# Nanobody variants against an Actinomycetota DUF2442 domain-containing protein

The target is a DUF2442 domain-containing protein from Actinomycetota.

Target sequence: MLEVTVLRPYAQFPDETVIAYSDIREDQTVEIAIERPRDWGFDSARCLMPAYRWFDIDGFSDKDLAGFELFLRNNAPLIFEFANDPNSGWRAA

Starting nanobody, numbered sequentially rather than by an antibody scheme: QVQLQESGGGLVQPGGSLRLSCAASGFTVGDYNMGWVRQAPGEGREWVSAISRNLGLPYYADSVKGRFTIARDNVKNTLYLLMDSLKSDDTAVYYCAREEPTGPGGRRGAAYWGQGTQVTVSS

All structures and binding outcomes here are computational estimates, and none has been measured.

## 1. T102V

Judged against the starting nanobody, T102V confers improved predicted binding. This CDR3 position keeps its backbone hydrogen bond to target Asp58 and gives up the one from its hydroxyl. Valine is similar in shape to threonine, so the hydroxyl seems dispensable, though the contacts don't explain the gain. This mutant becomes the reference, the design that further changes build on.

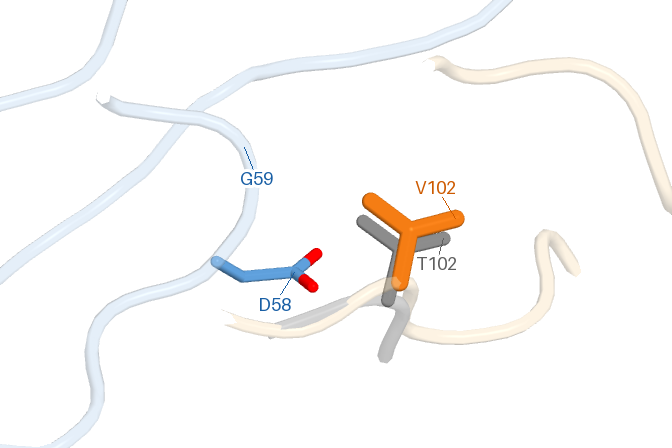
T102V beside target Asp58 and Gly59, with the old side chain gray, the new one orange and target residues blue. Each close-up shows one of several predicted models, with close polar atoms joined by dashes; the text follows the consensus of the predictions, so the two can differ.

## 2. L57M/Y59W

With L57M/Y59W, the binder is predicted to hold the target about as firmly as the reference does. In CDR2, Met57 keeps leucine's contact with target Val18 and adds Glu35, Pro37 and Phe42. Where Tyr59 only grazes target Phe42, Trp59 lies against Asp39, Trp40 and Phe42 and hydrogen-bonds to the Asp39 backbone. The extra contact brings no evident benefit, so neither change is kept.

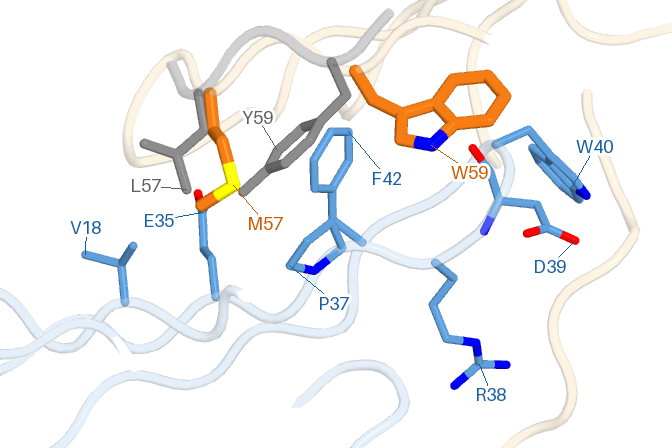
L57M/Y59W with target Val18, Glu35, Pro37, Asp39, Trp40 and Phe42.

## 3. Y59F

When Y59F is modeled, the complex is destabilized. Removing the hydroxyl leaves a ring that skims target Asp39 and Phe42, hardly different from tyrosine's marginal contact. The contacts don't account for the loss, and Tyr59 stays.

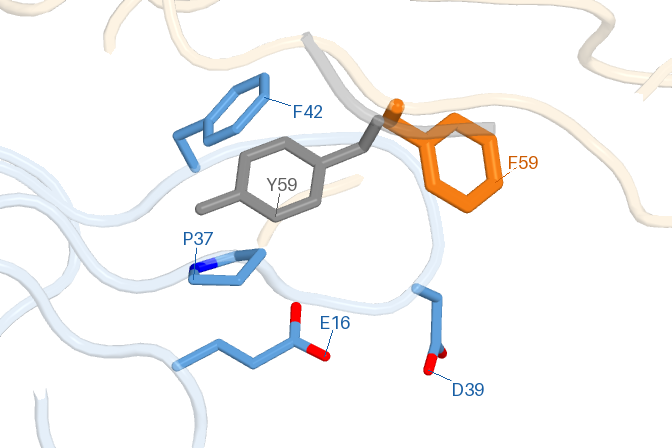
Y59F near target Glu16, Pro37, Asp39 and Phe42.

## 4. N33S/N54Y

Predicted binding strength for N33S/N54Y is lower than for the reference. In CDR1, Ser33 still touches target Phe42 but lacks asparagine's hydrogen bond to its backbone. In CDR2, Tyr54 trades a hydrogen bond to target Arg46 for one to Asp56, while binder Arg53 loses its bonds to target Ser44 and Asp56. Either change could be responsible, and both are dropped.

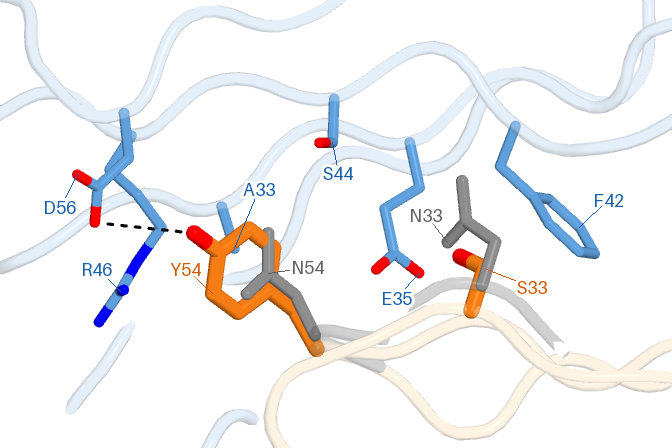
N33S/N54Y with target Glu35, Phe42, Ser44, Arg46 and Asp56.

## 5. N54L

N54L is predicted to enhance affinity. Leucine gives up the hydrogen bond to target Arg46 but nestles among Ala33, Glu35, Ser44 and Arg46, probably exploiting the nonpolar parts of these strand residues. Next door, binder Arg53 gains a salt bridge to target Asp56 and a backbone hydrogen bond to Glu35. N54L joins T102V in the reference.

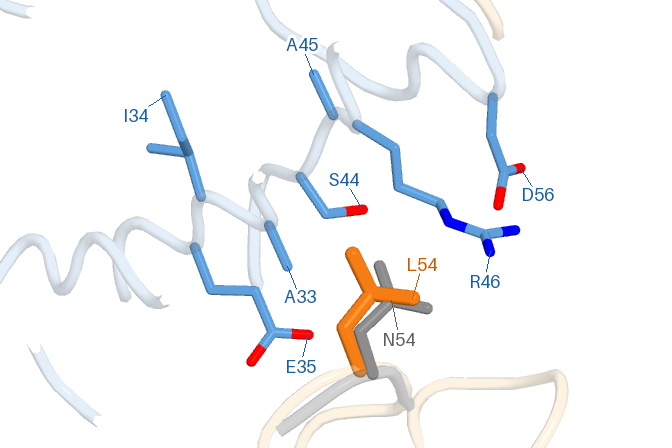
N54L among target Ala33, Glu35, Ser44 and Arg46.

## 6. L54W

Against the reference, L54W confers greatly diminished predicted binding. Tryptophan still meets target Glu35 and Arg46 but loses Ala33 and Ser44, and binder Arg53 gives up both interactions it just gained. The rigid indole is probably too bulky to settle where leucine does, so Leu54 stays.

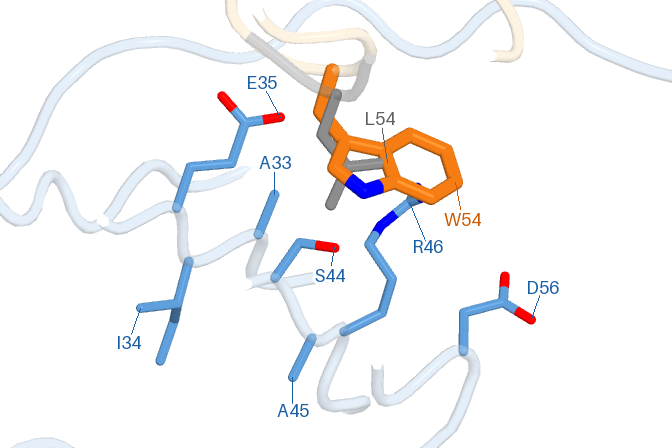
L54W among target Ala33, Glu35, Ser44 and Arg46.

## 7. E99Y

With E99Y, the binder is expected to hold the target far less firmly. Either side chain at this CDR3 position rests against target Trp40, but with tyrosine, binder Trp47 loses its own contact there. Binder Asn33 and Arg53 also lose hydrogen bonds to the target backbone, suggesting that the ring disturbs the wider fit. Glu99 stays.

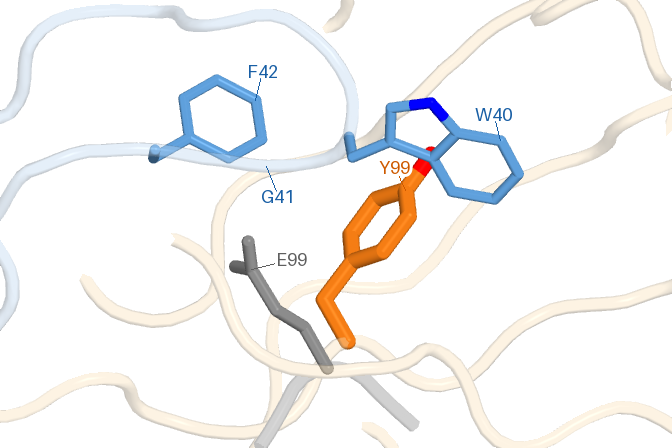
E99Y beside target Trp40, Gly41 and Phe42.

## 8. N33D/R53Y

Modeling N33D/R53Y gives a strongly destabilized complex. Binder Arg53 bonds to target Glu35, Ser44 and Asp56, whereas Tyr53 finds no lasting partner. Asp33 loses the hydrogen bond to target Phe42 and puts a negative charge near Glu35. Both changes plausibly suit this acidic patch poorly, and neither is kept.

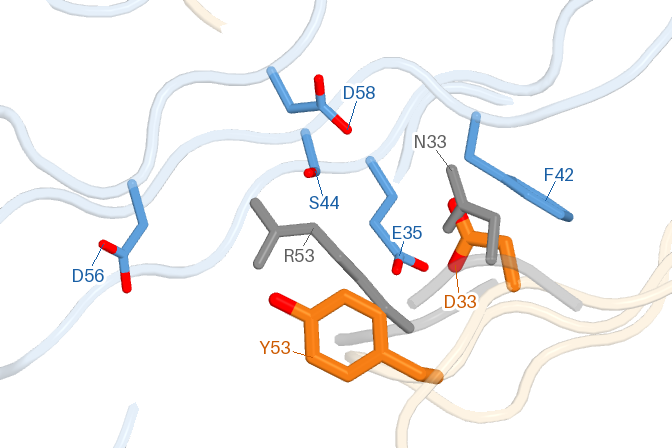
N33D/R53Y with target Glu35, Phe42, Ser44 and Asp56.

## 9. N33Y/G103N

Computed binding for N33Y/G103N is much weaker than for the reference. Tyr33 hydrogen-bonds to the target backbone at Gly41 instead of Phe42. In CDR3, Asn103 loses glycine's backbone bonds to target Asp58 and Gly59, and neighboring loop contacts rearrange. This pair alone cannot apportion the loss, and the reference stands.

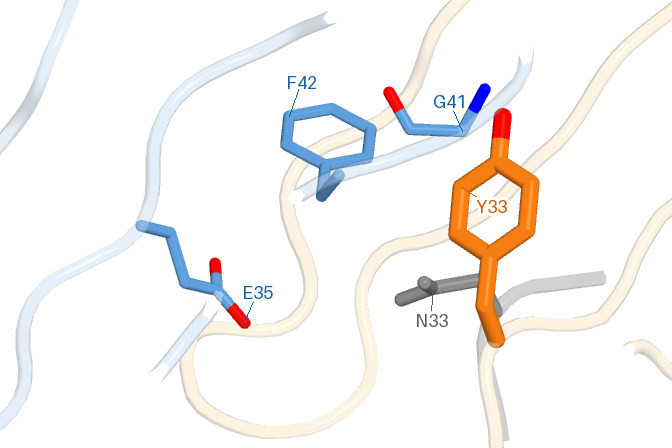
N33Y near target Glu35, Gly41 and Phe42.

## 10. N33Y

N33Y alone is predicted to lower affinity sharply. The ring adds contact with target Trp40 and Gly41, but its hydrogen bond again moves from Phe42 to Gly41, and binder Arg53 loses its bond to the target Asp56 backbone. The compact amide apparently fits better. This change could be enough to explain the previous result, and it is dropped.

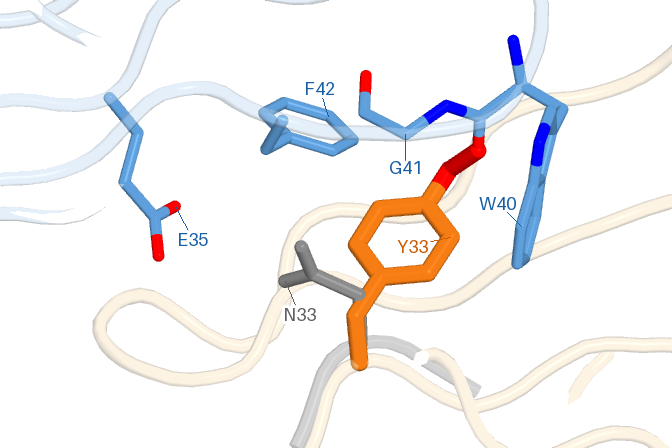
N33Y with target Glu35, Trp40, Gly41 and Phe42.

## 11. G106N

Relative to the reference, G106N confers diminished predicted binding. Binder Gly106 only brushes target Gly59, and asparagine makes no consistent contact, while binder Arg108 no longer rests against target Phe42. Glycine may permit a CDR3 shape that asparagine disfavors, and it is retained.

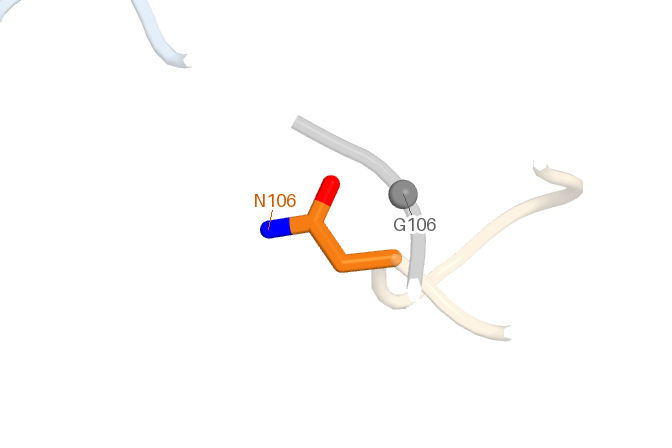
G106N, with no target residue close enough to draw.

## 12. L55K

With L55K, the modeled binder holds the target much less firmly. Leu55 in CDR2 sits against target Leu7, Val18, Ala20 and Glu35. Lysine keeps the backbone hydrogen bond to Glu35 but loses close packing with it and with Val18. A charge is probably costly on this largely hydrophobic patch, and Leu55 stays.

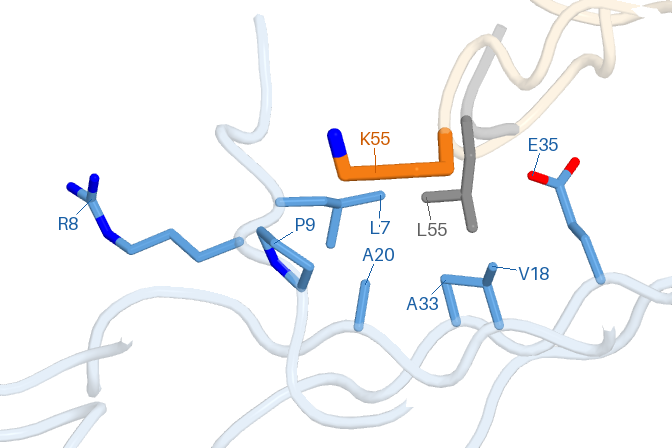
L55K among target Leu7, Val18, Ala20 and Glu35.

## 13. L54Y/R108P

When L54Y/R108P is modeled, the complex is greatly destabilized. Tyr54 lacks leucine's contact with target Ala33. In CDR3, Pro108 touches target Arg38 but cannot replace arginine's salt bridges to Asp43 and Asp58 or its hydrogen bond to the Phe42 backbone. Both changes may contribute, and neither is carried forward.

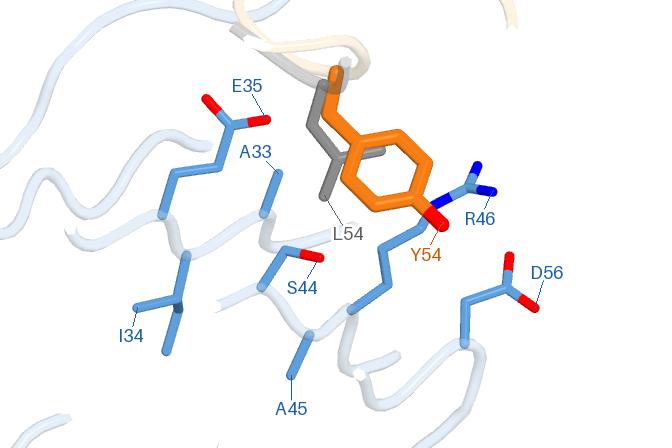
L54Y among target Ala33, Glu35, Ser44 and Arg46.

## 14. Y59N/G103D

Predicted binding strength for Y59N/G103D is higher than for the reference. Yet Asn59 only grazes target Asp39 and Trp40, which Tyr59 leans on in that reference, and Asp103 loses glycine's backbone bonds to target Asp58 and Gly59.

The gain may come from CDR3 resettling: binder Val102 and Gly105 form new backbone hydrogen bonds to target Gly59, and binder Gly106 forms one to target Arg38. Neither change can be credited alone, and both enter the reference.

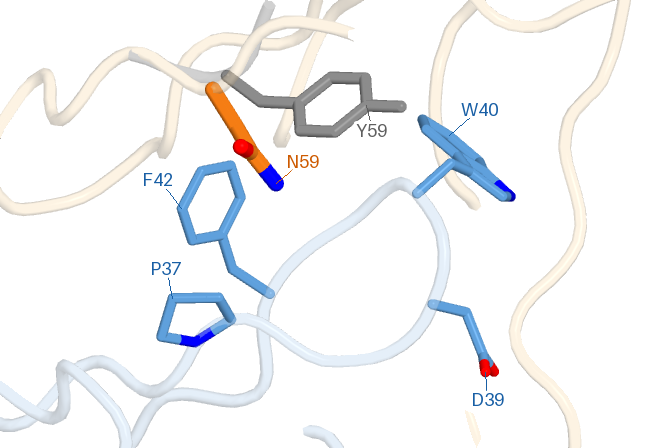
Y59N near target Pro37, Asp39, Trp40 and Phe42.

## 15. N33A/R53K

N33A/R53K comes out as affinity-lowering in the predictions. Ala33 loses the hydrogen bond and most of the contact with target Phe42. Lys53 keeps arginine's bonds to target Glu35 and Ser44 but pairs with Asp58 instead of Asp56. Keeping the positive charge is not enough in this combination, and the reference stands.

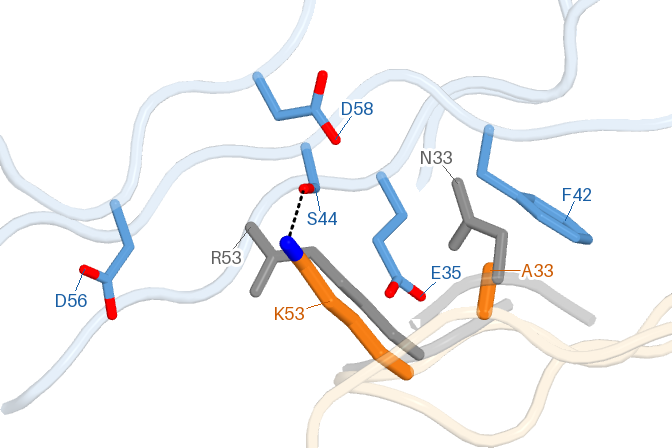
N33A/R53K with target Glu35, Phe42, Ser44, Asp56 and Asp58.

## 16. S52F/D103Y

Compared with the reference, S52F/D103Y confers far poorer predicted binding. Binder Ser52 hydrogen-bonds to target Glu35 and sits against Phe42, while binder Asp103 makes little contact. Phenylalanine might crowd the serine's site, but the mutant cannot be placed reliably on the target, so that remains a guess. Both changes are dropped.

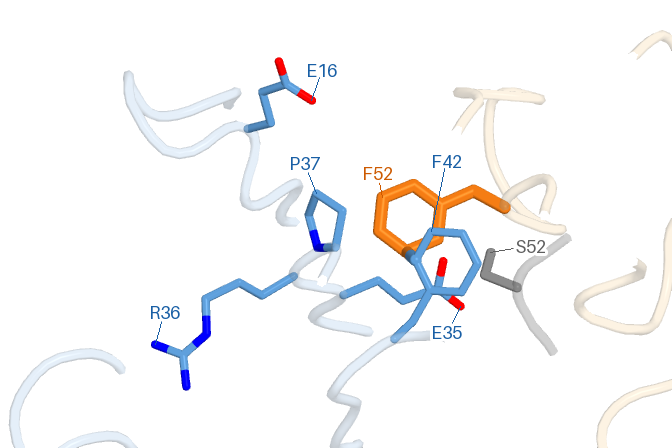
S52F near target Glu35, Pro37 and Phe42.

## 17. L54K

With L54K, the binder is predicted to grip the target much more weakly. Lysine gains a salt bridge to target Glu31 but leaves Ala33 and Ser44 and brings its charge close to Arg46. Binder Arg53 also loses its salt bridge to target Asp56. These costs likely outweigh the new ion pair, and Leu54 stays.

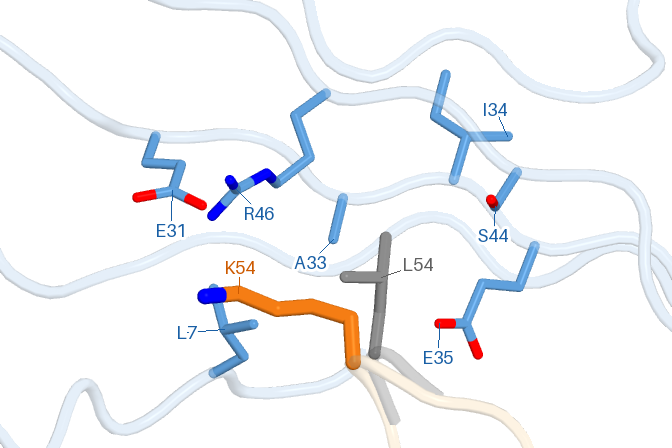
L54K with target Glu31, Ala33, Ser44 and Arg46.

## 18. R108E

Modeling R108E leaves the complex severely destabilized. Arginine's salt bridges to target Asp43 and Asp58 disappear along with its bond to the Phe42 backbone, and glutamate merely skims Trp40. The target's aspartates probably repel the reversed charge. Arg108 is retained.

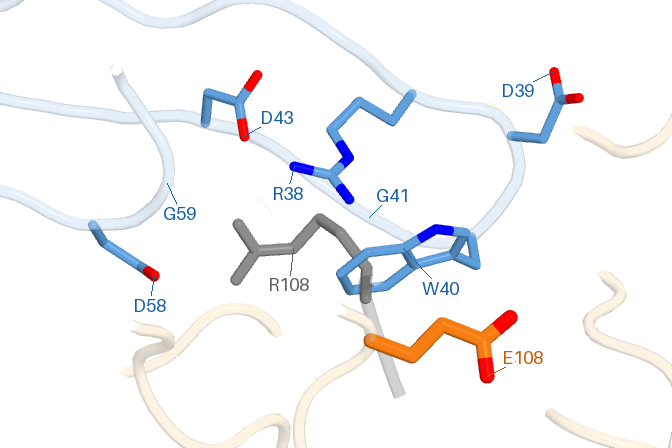
R108E near target Arg38, Trp40, Asp43 and Asp58.

## 19. R53Y

Computed binding for R53Y is far below that of the reference. Tyrosine scarcely reaches target Glu35 and loses arginine's hydrogen bonds and its salt bridge to Asp56. With no accompanying change, this points to the importance of arginine's polar network, and Arg53 stays.

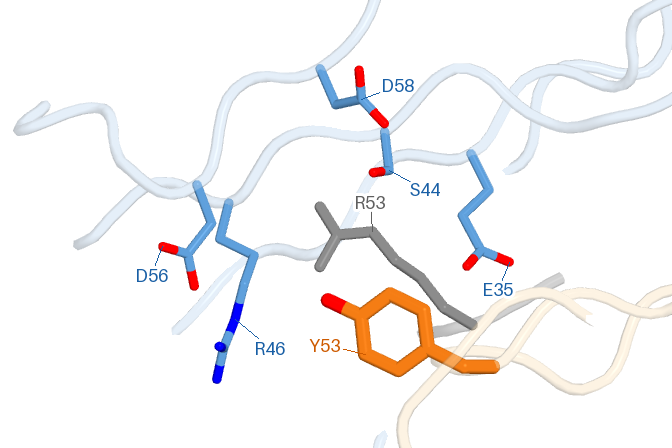
R53Y with target Glu35, Ser44 and Asp56.

## The best design and what the target wants

The best design carries N54L/Y59N/T102V/G103D. It has a confidently modeled interface and is predicted to bind far better than the starting nanobody.

Final sequence: QVQLQESGGGLVQPGGSLRLSCAASGFTVGDYNMGWVRQAPGEGREWVSAISRLLGLPNYADSVKGRFTIARDNVKNTLYLLMDSLKSDDTAVYYCAREEPVDPGGRRGAAYWGQGTQVTVSS

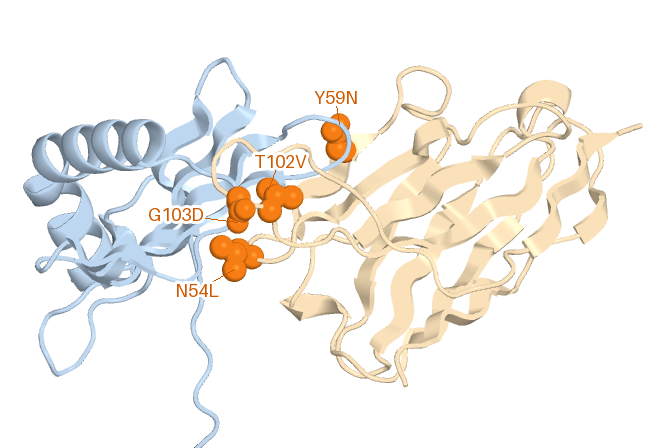
The whole final complex, with the target pale blue, the binder pale orange and side chains that differ from the start as orange spheres.

Along the target's strands, the predictions favor leucines at binder positions 54 and 55, the first between target Ala33 and Arg46 and the second against Leu7, Val18 and Ala20. They also favor binder arginines facing the acidic residues: Arg53 for target Asp56, and Arg108 for target Asp43 and Asp58.

Around target Trp40 and Phe42, the preferred design keeps binder Asn33 and Glu99, both bonded to the Phe42 backbone, with small Ser52 bonded to target Glu35. CDR3 reaches target Asp58 and Gly59 largely through its backbone, with valine favored at 102 and glycine at 106. Binder Asn59 and Asp103 are supported only as a pair.

The predictions argue against tyrosine at binder positions 33, 53 or 99, tryptophan at 54, lysine at 54 or 55, and a negative charge at 108. They tend to favor side chains that preserve their neighbors' hydrogen bonds over larger ones that simply touch more of the target.